A binder for this site on the BPSL0067 family protein from Duganella faced a mixed chemical problem: covering leucine, valine, alanine and proline side chains while accommodating the charged glutamate and arginines among them. Burying nonpolar surface is generally favorable, but a charge stripped of water needs a new partner.

Target sequence: MEYRYKGSLAALENAAPVGDGGSVALVCHYAGAPATAVWRPGPRVLDALRVWPGTAIATFAAPTAGYTPMQGQCAALFLAAGPPDAEGRPSYIVILEQAPQQRIQPRIVRRYTPQQVKGLRLADCDNAEAYYLIR

The starting nanobody, numbered sequentially rather than by an antibody scheme: QVQLVESGGGLVQAGGSLRLSCAASGSPFGPYNFGWYRQAPGKERELVAAIFVLFGLIYYADSVKGRFTISRDNAKNTVYLQMNSLKPEDTAVYYCAARSEETFADYWGQGTQVTVSS

A model of the two together, with the target as the first chain:
């Protein structure tokens, strides 16, 4: 089962945050995602054949049993993917996100290699490779 | 079917400037998400700059931030990359790529060489 916001995504730009202003509240409010305790990783966003705009996505630190709401982990609404690389995987994704004290806003999240993640000390939220559909 | 044609590459001295163009032609035209990529010899192709049409959202790689500017002329269906303060490490083949928001189809140009001499 996929959770998806089917309203106007453009109308959400710069809207006031919902709930506690955290990333989870965004997808629960707009996409109808359930409490995080029941979340499981679906397909990796970069490997999915098609991800519809408004689909709820989240980072999962590893193939674990669930989502861990901690620093560096997040949820978002998927907006788009960029052109693929030579292997057919998108080079970036575009997400709609919120954070405490911030308005709802879009962000481009590029793909990074494991070496780049380690060298730049990137959080999962900063790496397109870490995003999955929420099931 | 869409065709992407890059132009504006060439040889330039360090500190100089070049403006790359990526003209999109063909039918049907639709909204596209554009990216400029580059590939130096022996290295992987990397995203340099991107423009997401829905919000006018722009991304720059850290290595070019402040020096490169991506822009779009909708009337000409053309995306530009203004490259200022060029360095020898910017030497690469530069590619324009687009993804259609309507069809999810992907298009790549053939690339244009940029060479920055010291």
């Amino acid at each position: 089962m996929e959770y998806r916001y089917k309203g106007s995504l453009a109308a959400l730009e710069n809207a006031a945050p919902v709930g506690d202003g955290g990333s989870v509240a965004l997808v629960c409010h707009y996409a109808g995602a359930p409490a995080t305790a029941v979340w499981r990783p679906g397909p990796r966003v970069l490997d999915a054949l098609r991800v519809w705009p408004g689909t709820a996505i989240a980072t999962f630190a590893a193939p674990t049993a669930g989502y861990t709401p901690m620093q560096g982990q997040c949820a978002a609404l998927f907006l788009a993917a960029g052109p693929p690389d030579a292997e057919g995987r998108p080079s970036y994704i575009v997400i709609l996100e919120q954070a405490p004290q911030q308005r709802i806003q879009p962000r481009i999240v590029r793909r990074y290699t494991p070496q780049q993640v380690k060298g730049l000390r990137l959080a999962d939220c900063d790496n397109a490779e870490a995003y999955y559909l929420i099931r | 079917q869409v065709q992407l044609v890059e132009s504006g590459g060439g040889l330039v001295q360090a500190g100089g400037s070049l403006r790359l163009s990526c003209a999109a032609s063909g039918s049907p035209f639709g909204p596209y998400n554009f990216g400029w990529y580059r590939q130096a010899p022996g290295k992987e192709r990397e995203l340099v700059a991107a423009i997401f049409v829905l919000f006018g959202l722009i991304y720059y790689a850290d290595s070019v931030k402040g020096r490169f500017t991506i822009s779009r002329d909708n009337a000409k269906n053309t995306v530009y990359l203004q490259m200022n303060s060029l360095k020898p490490e910017d030497t690469a083949v530069y590619y324009c790529a687009a993804r259609s928001e309507e069809t999810f189809a992907d298009y790549w140009g053939q690339g244009t060489q940029v060479t920055v001499s010291s």

All structures and changes in binding described here were predicted by computer, and none was measured. A script chose the mutations, always in the binder, and each round was compared with the current lead, initially the starting nanobody.

## Round 1: CDR2 and CDR3

F55V, R99K and D106E greatly reduced predicted binding. Binder F55 had rested against target A10, E13, L79 and P106, while R99 and D106 had lain along the target's A81–P84 stretch. Valine offers much less surface than phenylalanine, a possible cause, but the variant could not be placed reliably.

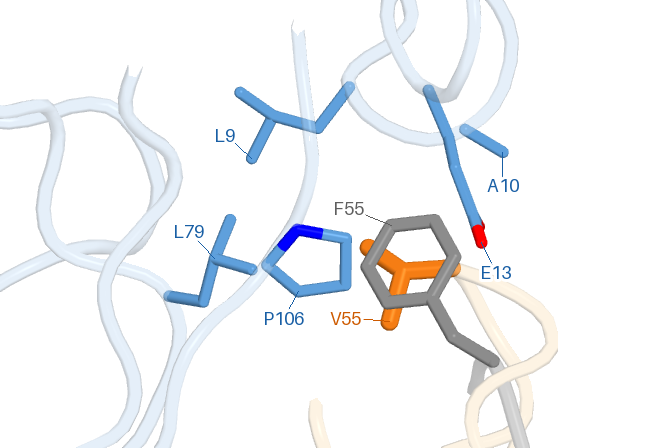
F55V is shown near target L9, A10, E13, L79 and P106, with the old side chain gray, the new one orange and target residues blue. Here and below, any dashes link polar atoms that lie close in one sampled model; a bond that most other predictions lack is treated as absent in the text.

## Round 2: Glutamates and a phenylalanine

With Y59E, A98F and F104E, the design ranked worse. In CDR2, E59 formed a salt bridge with target R110, and in CDR3, E104 formed one with target R50. Binder F98, like the alanine, only grazed target P83. Exposed charge pairs compete with water and perhaps could not repay the loss of two rings. Binder F52 also lost target L79.

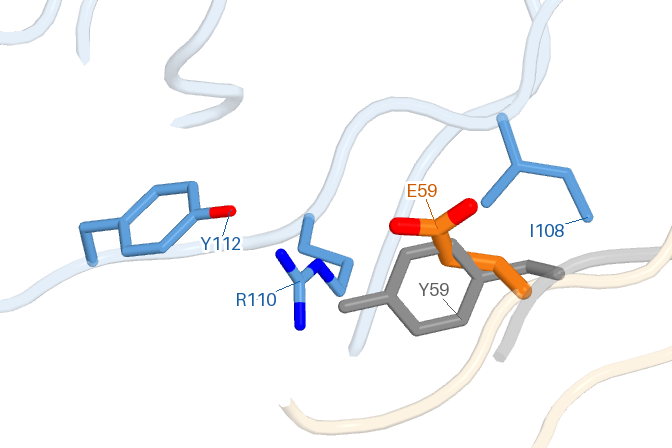
Y59E is shown with target I108, R110 and Y112.

## Round 3: Neighbors in CDR2

G56T and L57F made predicted binding much stronger. Binder G56 had lacked steady contacts, whereas T56 hydrogen-bonded to target E13 through both side chain and backbone. Binder L57 had lain against target P106, R107 and I108. F57 instead covered V94 and P106 and added another backbone bond to E13.

The nanobody shifted, bringing its L54 onto target P53 and its F55 onto A80 and V94, while its A50 drew back from target Y92. Satisfying a carboxylate while covering the adjacent nonpolar strands plausibly explained the gain, though neither mutation was isolated. Both were carried forward in the current lead.

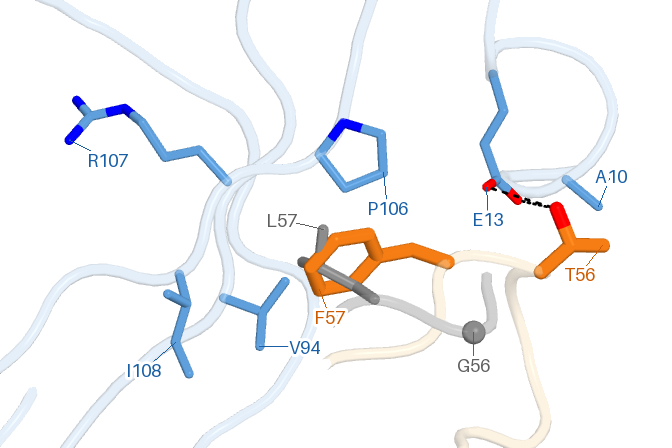
L57F and G56T are shown with target A10, E13, V94, P106, R107 and I108.

## Round 4: CDR1 and CDR3

Predicted binding was essentially unchanged by P28G, R99V and F104H. Binder position 28 had no steady contact either way. V99 settled against target P83, which the arginine had only brushed, while H104 loosened the phenylalanine's contact with target R50, V51 and W52. Small gains and losses may have cancelled, and the current lead stayed.

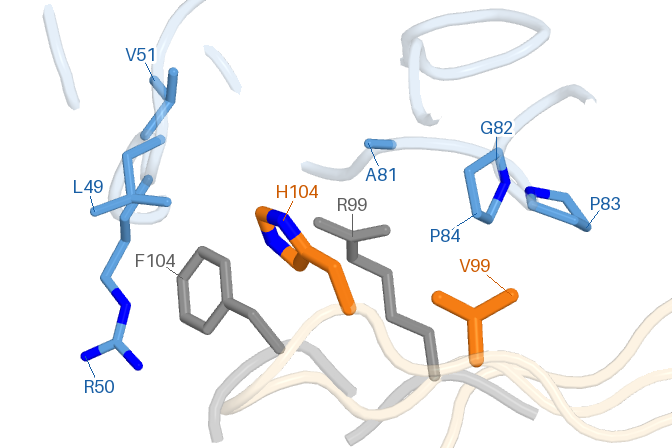
F104H and R99V are shown with target L49, R50, V51 and A81–P84.

## Round 5: Two phenylalanines

F52L with F104H ranked far worse, and no dependable complex emerged. Since F104H had been tolerated in round 4, suspicion fell on CDR2's F52, whose broad ring had covered target A80 and V94 in a way leucine might not match.

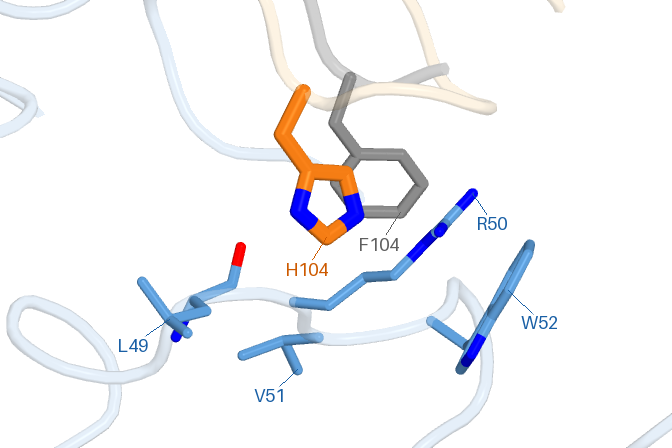
F104H, laid onto the earlier design's pose, is shown with target L49–W52.

## Round 6: Position 54 and CDR3

Predicted binding was weaker with L54G, R99V and F104H. The CDR3 pair again gave closer contact with target P83 and less around R50. In CDR2, glycine lost the leucine's contact with target P53, and binder F55 moved from target A80 and V94 toward L9, A10 and P106. Comparison with round 4 implicated L54G, suggesting that leucine helped seat the loop.

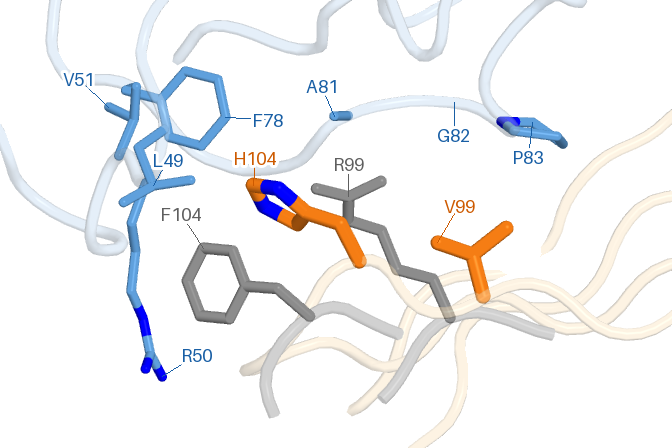
F104H and R99V are shown with target L49–V51, F78 and A81–P83.

## Round 7: Along CDR2

A50L, F52P and F55L sharply weakened predicted binding, leaving the complex uncertain. Binder A50 had only skimmed target Y92, but F52 and F55 had together covered L79, A80 and V94. Losing both rings probably uncovered that patch, and proline may have distorted the loop.

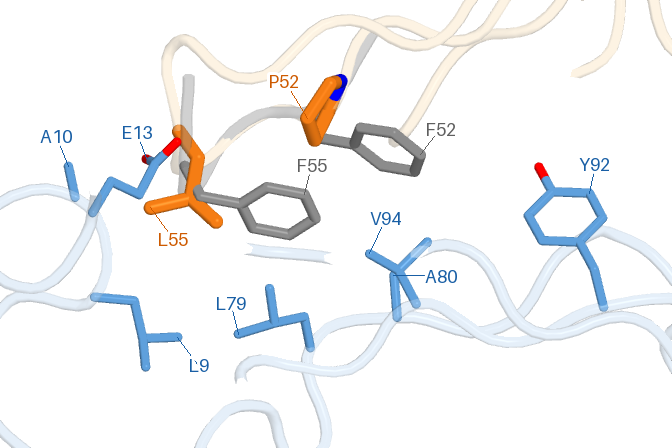
F55L and F52P, laid onto the earlier design's pose, are shown with target L9, A10, E13, L79, A80, Y92 and V94.

## Round 8: Polar side chains

The variant carrying N33R, A50D and F104T ranked far worse and had no trustworthy placement. Binder N33, in CDR1, and A50 had sat just within reach of target A80 and Y92, so the new charges may have faced uncharged surface. Threonine also removed the ring beside target R50.

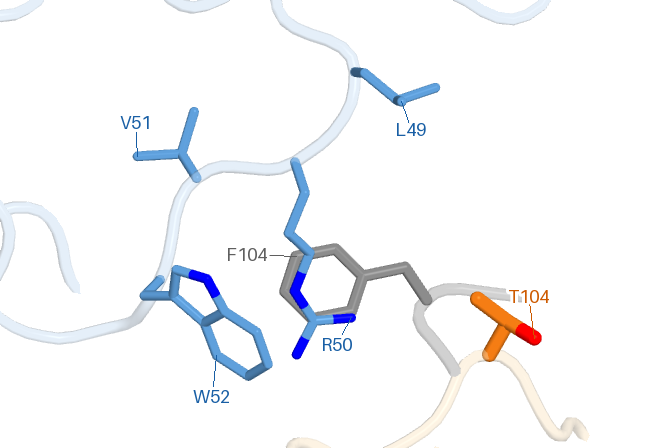
F104T is shown with target L49–W52.

## Round 9: CDR1 and CDR2

N33K, F52L and F57H greatly reduced predicted binding. Binder F52 and F57 had both contacted target V94, and the smaller leucine and more polar histidine might have covered it poorly. With the binding arrangement unresolved, lysine's effect near target A80 was unclear.

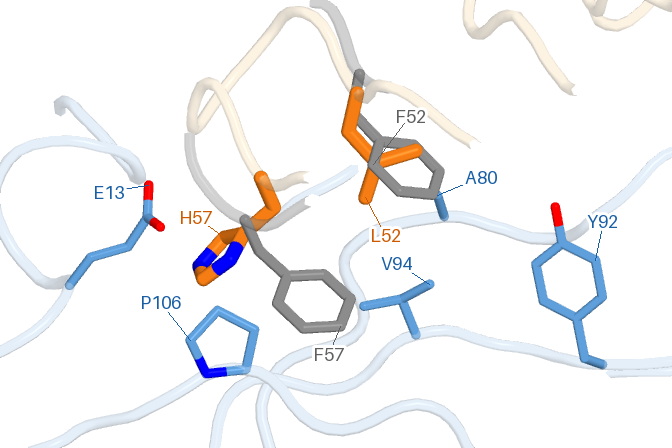
F57H and F52L, laid onto the earlier design's pose, are shown with target E13, A80, Y92, V94 and P106.

## Round 10: Arginine and leucine

After F55R and F104L, predicted binding was much weaker and the complex poorly defined. Arginine might have paired with target E13, but binder F55 had also covered target L79, A80 and V94, unfavorable surroundings for a charge. The simultaneous loss of the ring near target R50 prevented assigning blame.

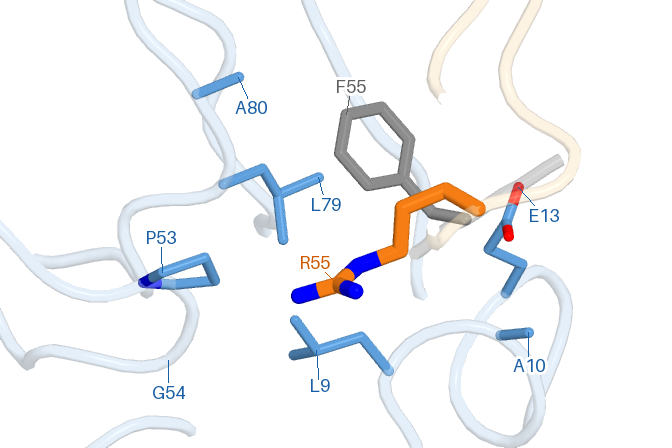
F55R, laid onto the earlier design's pose, is shown with target L9, A10, E13, P53, G54, L79 and A80.

## Round 11: Within CDR3

E101M, T103S and D106E ranked far worse, yielding no reliable structure. Binder E101 and T103 had made only glancing contacts along the target's R50–P53 stretch, while D106 had adjoined target P83 and P84. A longer acid might have fitted poorly there, but the contacts did not explain so large a drop.

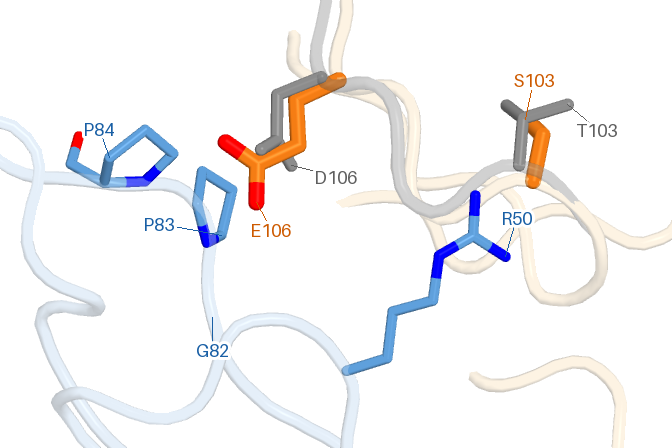
D106E and T103S are shown with target R50, G82, P83 and P84.

## Round 12: Two leucines

A50L and F57L lowered predicted binding substantially. Binder L50 reached target Y92 more fully than alanine had, but L57 exchanged target V94 for I108 and lost its backbone bond to E13. Binder F52 and F55 also left target A80, and L54 left P53. Either mutation could have unseated CDR2.

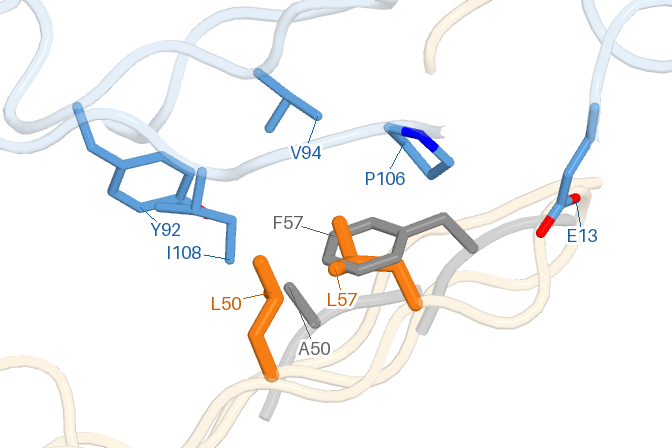
F57L and A50L are shown with target E13, Y92, V94, P106 and I108.

## Round 13: The start of CDR3

Predicted binding was far weaker with A97V and R99S. Binder V97 pressed closer to target P83, while S99 kept only a trace of the arginine's light contacts. CDR2 again lost target A80 and P53, suggesting that changes here could tilt the whole nanobody.

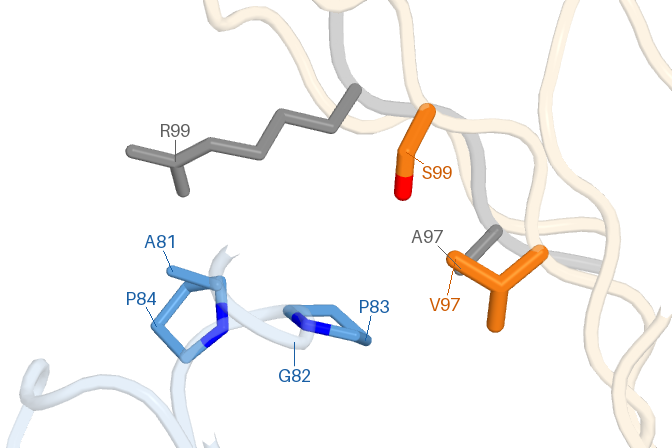
R99S and A97V are shown with target A81–P84.

## Round 14: Phenylalanines and an aspartate

A50F, Y59F and F104D ranked far worse, without a credible modelled complex. Binder F59 lacked the hydroxyl that had bonded to target R110, and F50 may have crowded target Y92. Aspartate replaced the ring beside target R50, but no compensating salt bridge could be established.

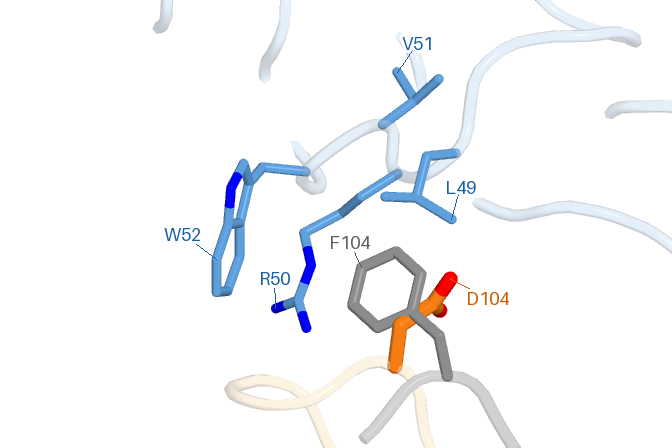
F104D is shown with target L49–W52.

## Round 15: Across CDR3

E101V, F104Q and D106A improved predicted binding. Binder E101 had only brushed target W52 and P53, whereas V101 made a backbone hydrogen bond to R50. Binder Q104 kept target R50 while giving up V51 and W52, and A106 kept P83 but not P84. Removing two acids without salt bridges may have eased the cost of shedding water, though no mutation was tested alone. All three were carried forward.

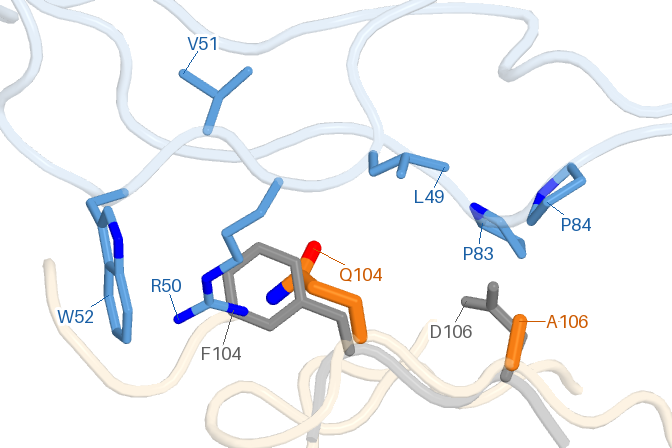
F104Q and D106A are shown with target L49–W52, P83 and P84.

## What the predictions favor

The best design combined G56T, L57F, E101V, F104Q and D106A. It ranked far better than the start, with a confidently predicted interface.

Its sequence: QVQLVESGGGLVQAGGSLRLSCAASGSPFGPYNFGWYRQAPGKERELVAAIFVLFTFIYYADSVKGRFTISRDNAKNTVYLQMNSLKPEDTAVYYCAARSVETQAAYWGQGTQVTVSS

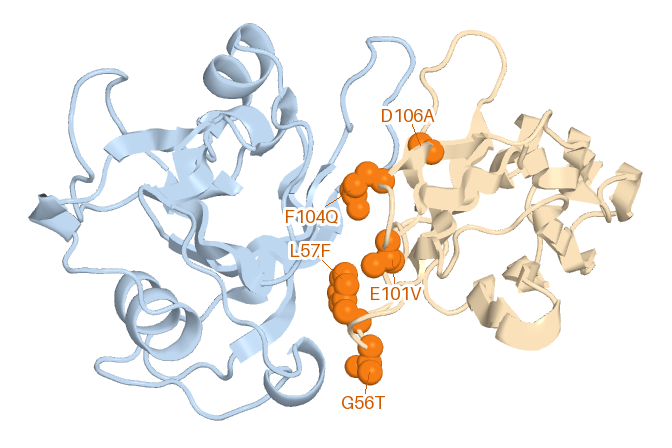
The whole final complex is shown with the target pale blue, the binder pale orange and side chains differing from the start as orange spheres.

The predictions favored a largely nonpolar CDR2: phenylalanines at binder positions 52, 55 and 57 over target L79, A80, V94 and P106, and leucine at 54 against target P53. Hydrogen bonds bordered this patch, from binder T56 and the F57 backbone to target E13, and from binder Y59 to target R110.

In CDR3, uncharged residues at 101, 104 and 106 suited the surface around target R50 and P83, and 104 did not require a ring. Binder R99 bonded to the target's G82 backbone, while framework Y37 and W108 covered target P83 and framework L47 met target Y92.

Although these inferences came from combined mutations, the predictions argued against shrinking or charging the CDR2 phenylalanines, replacing the small alanine at binder position 50, and trading rings for acids merely to pair with the target's arginines.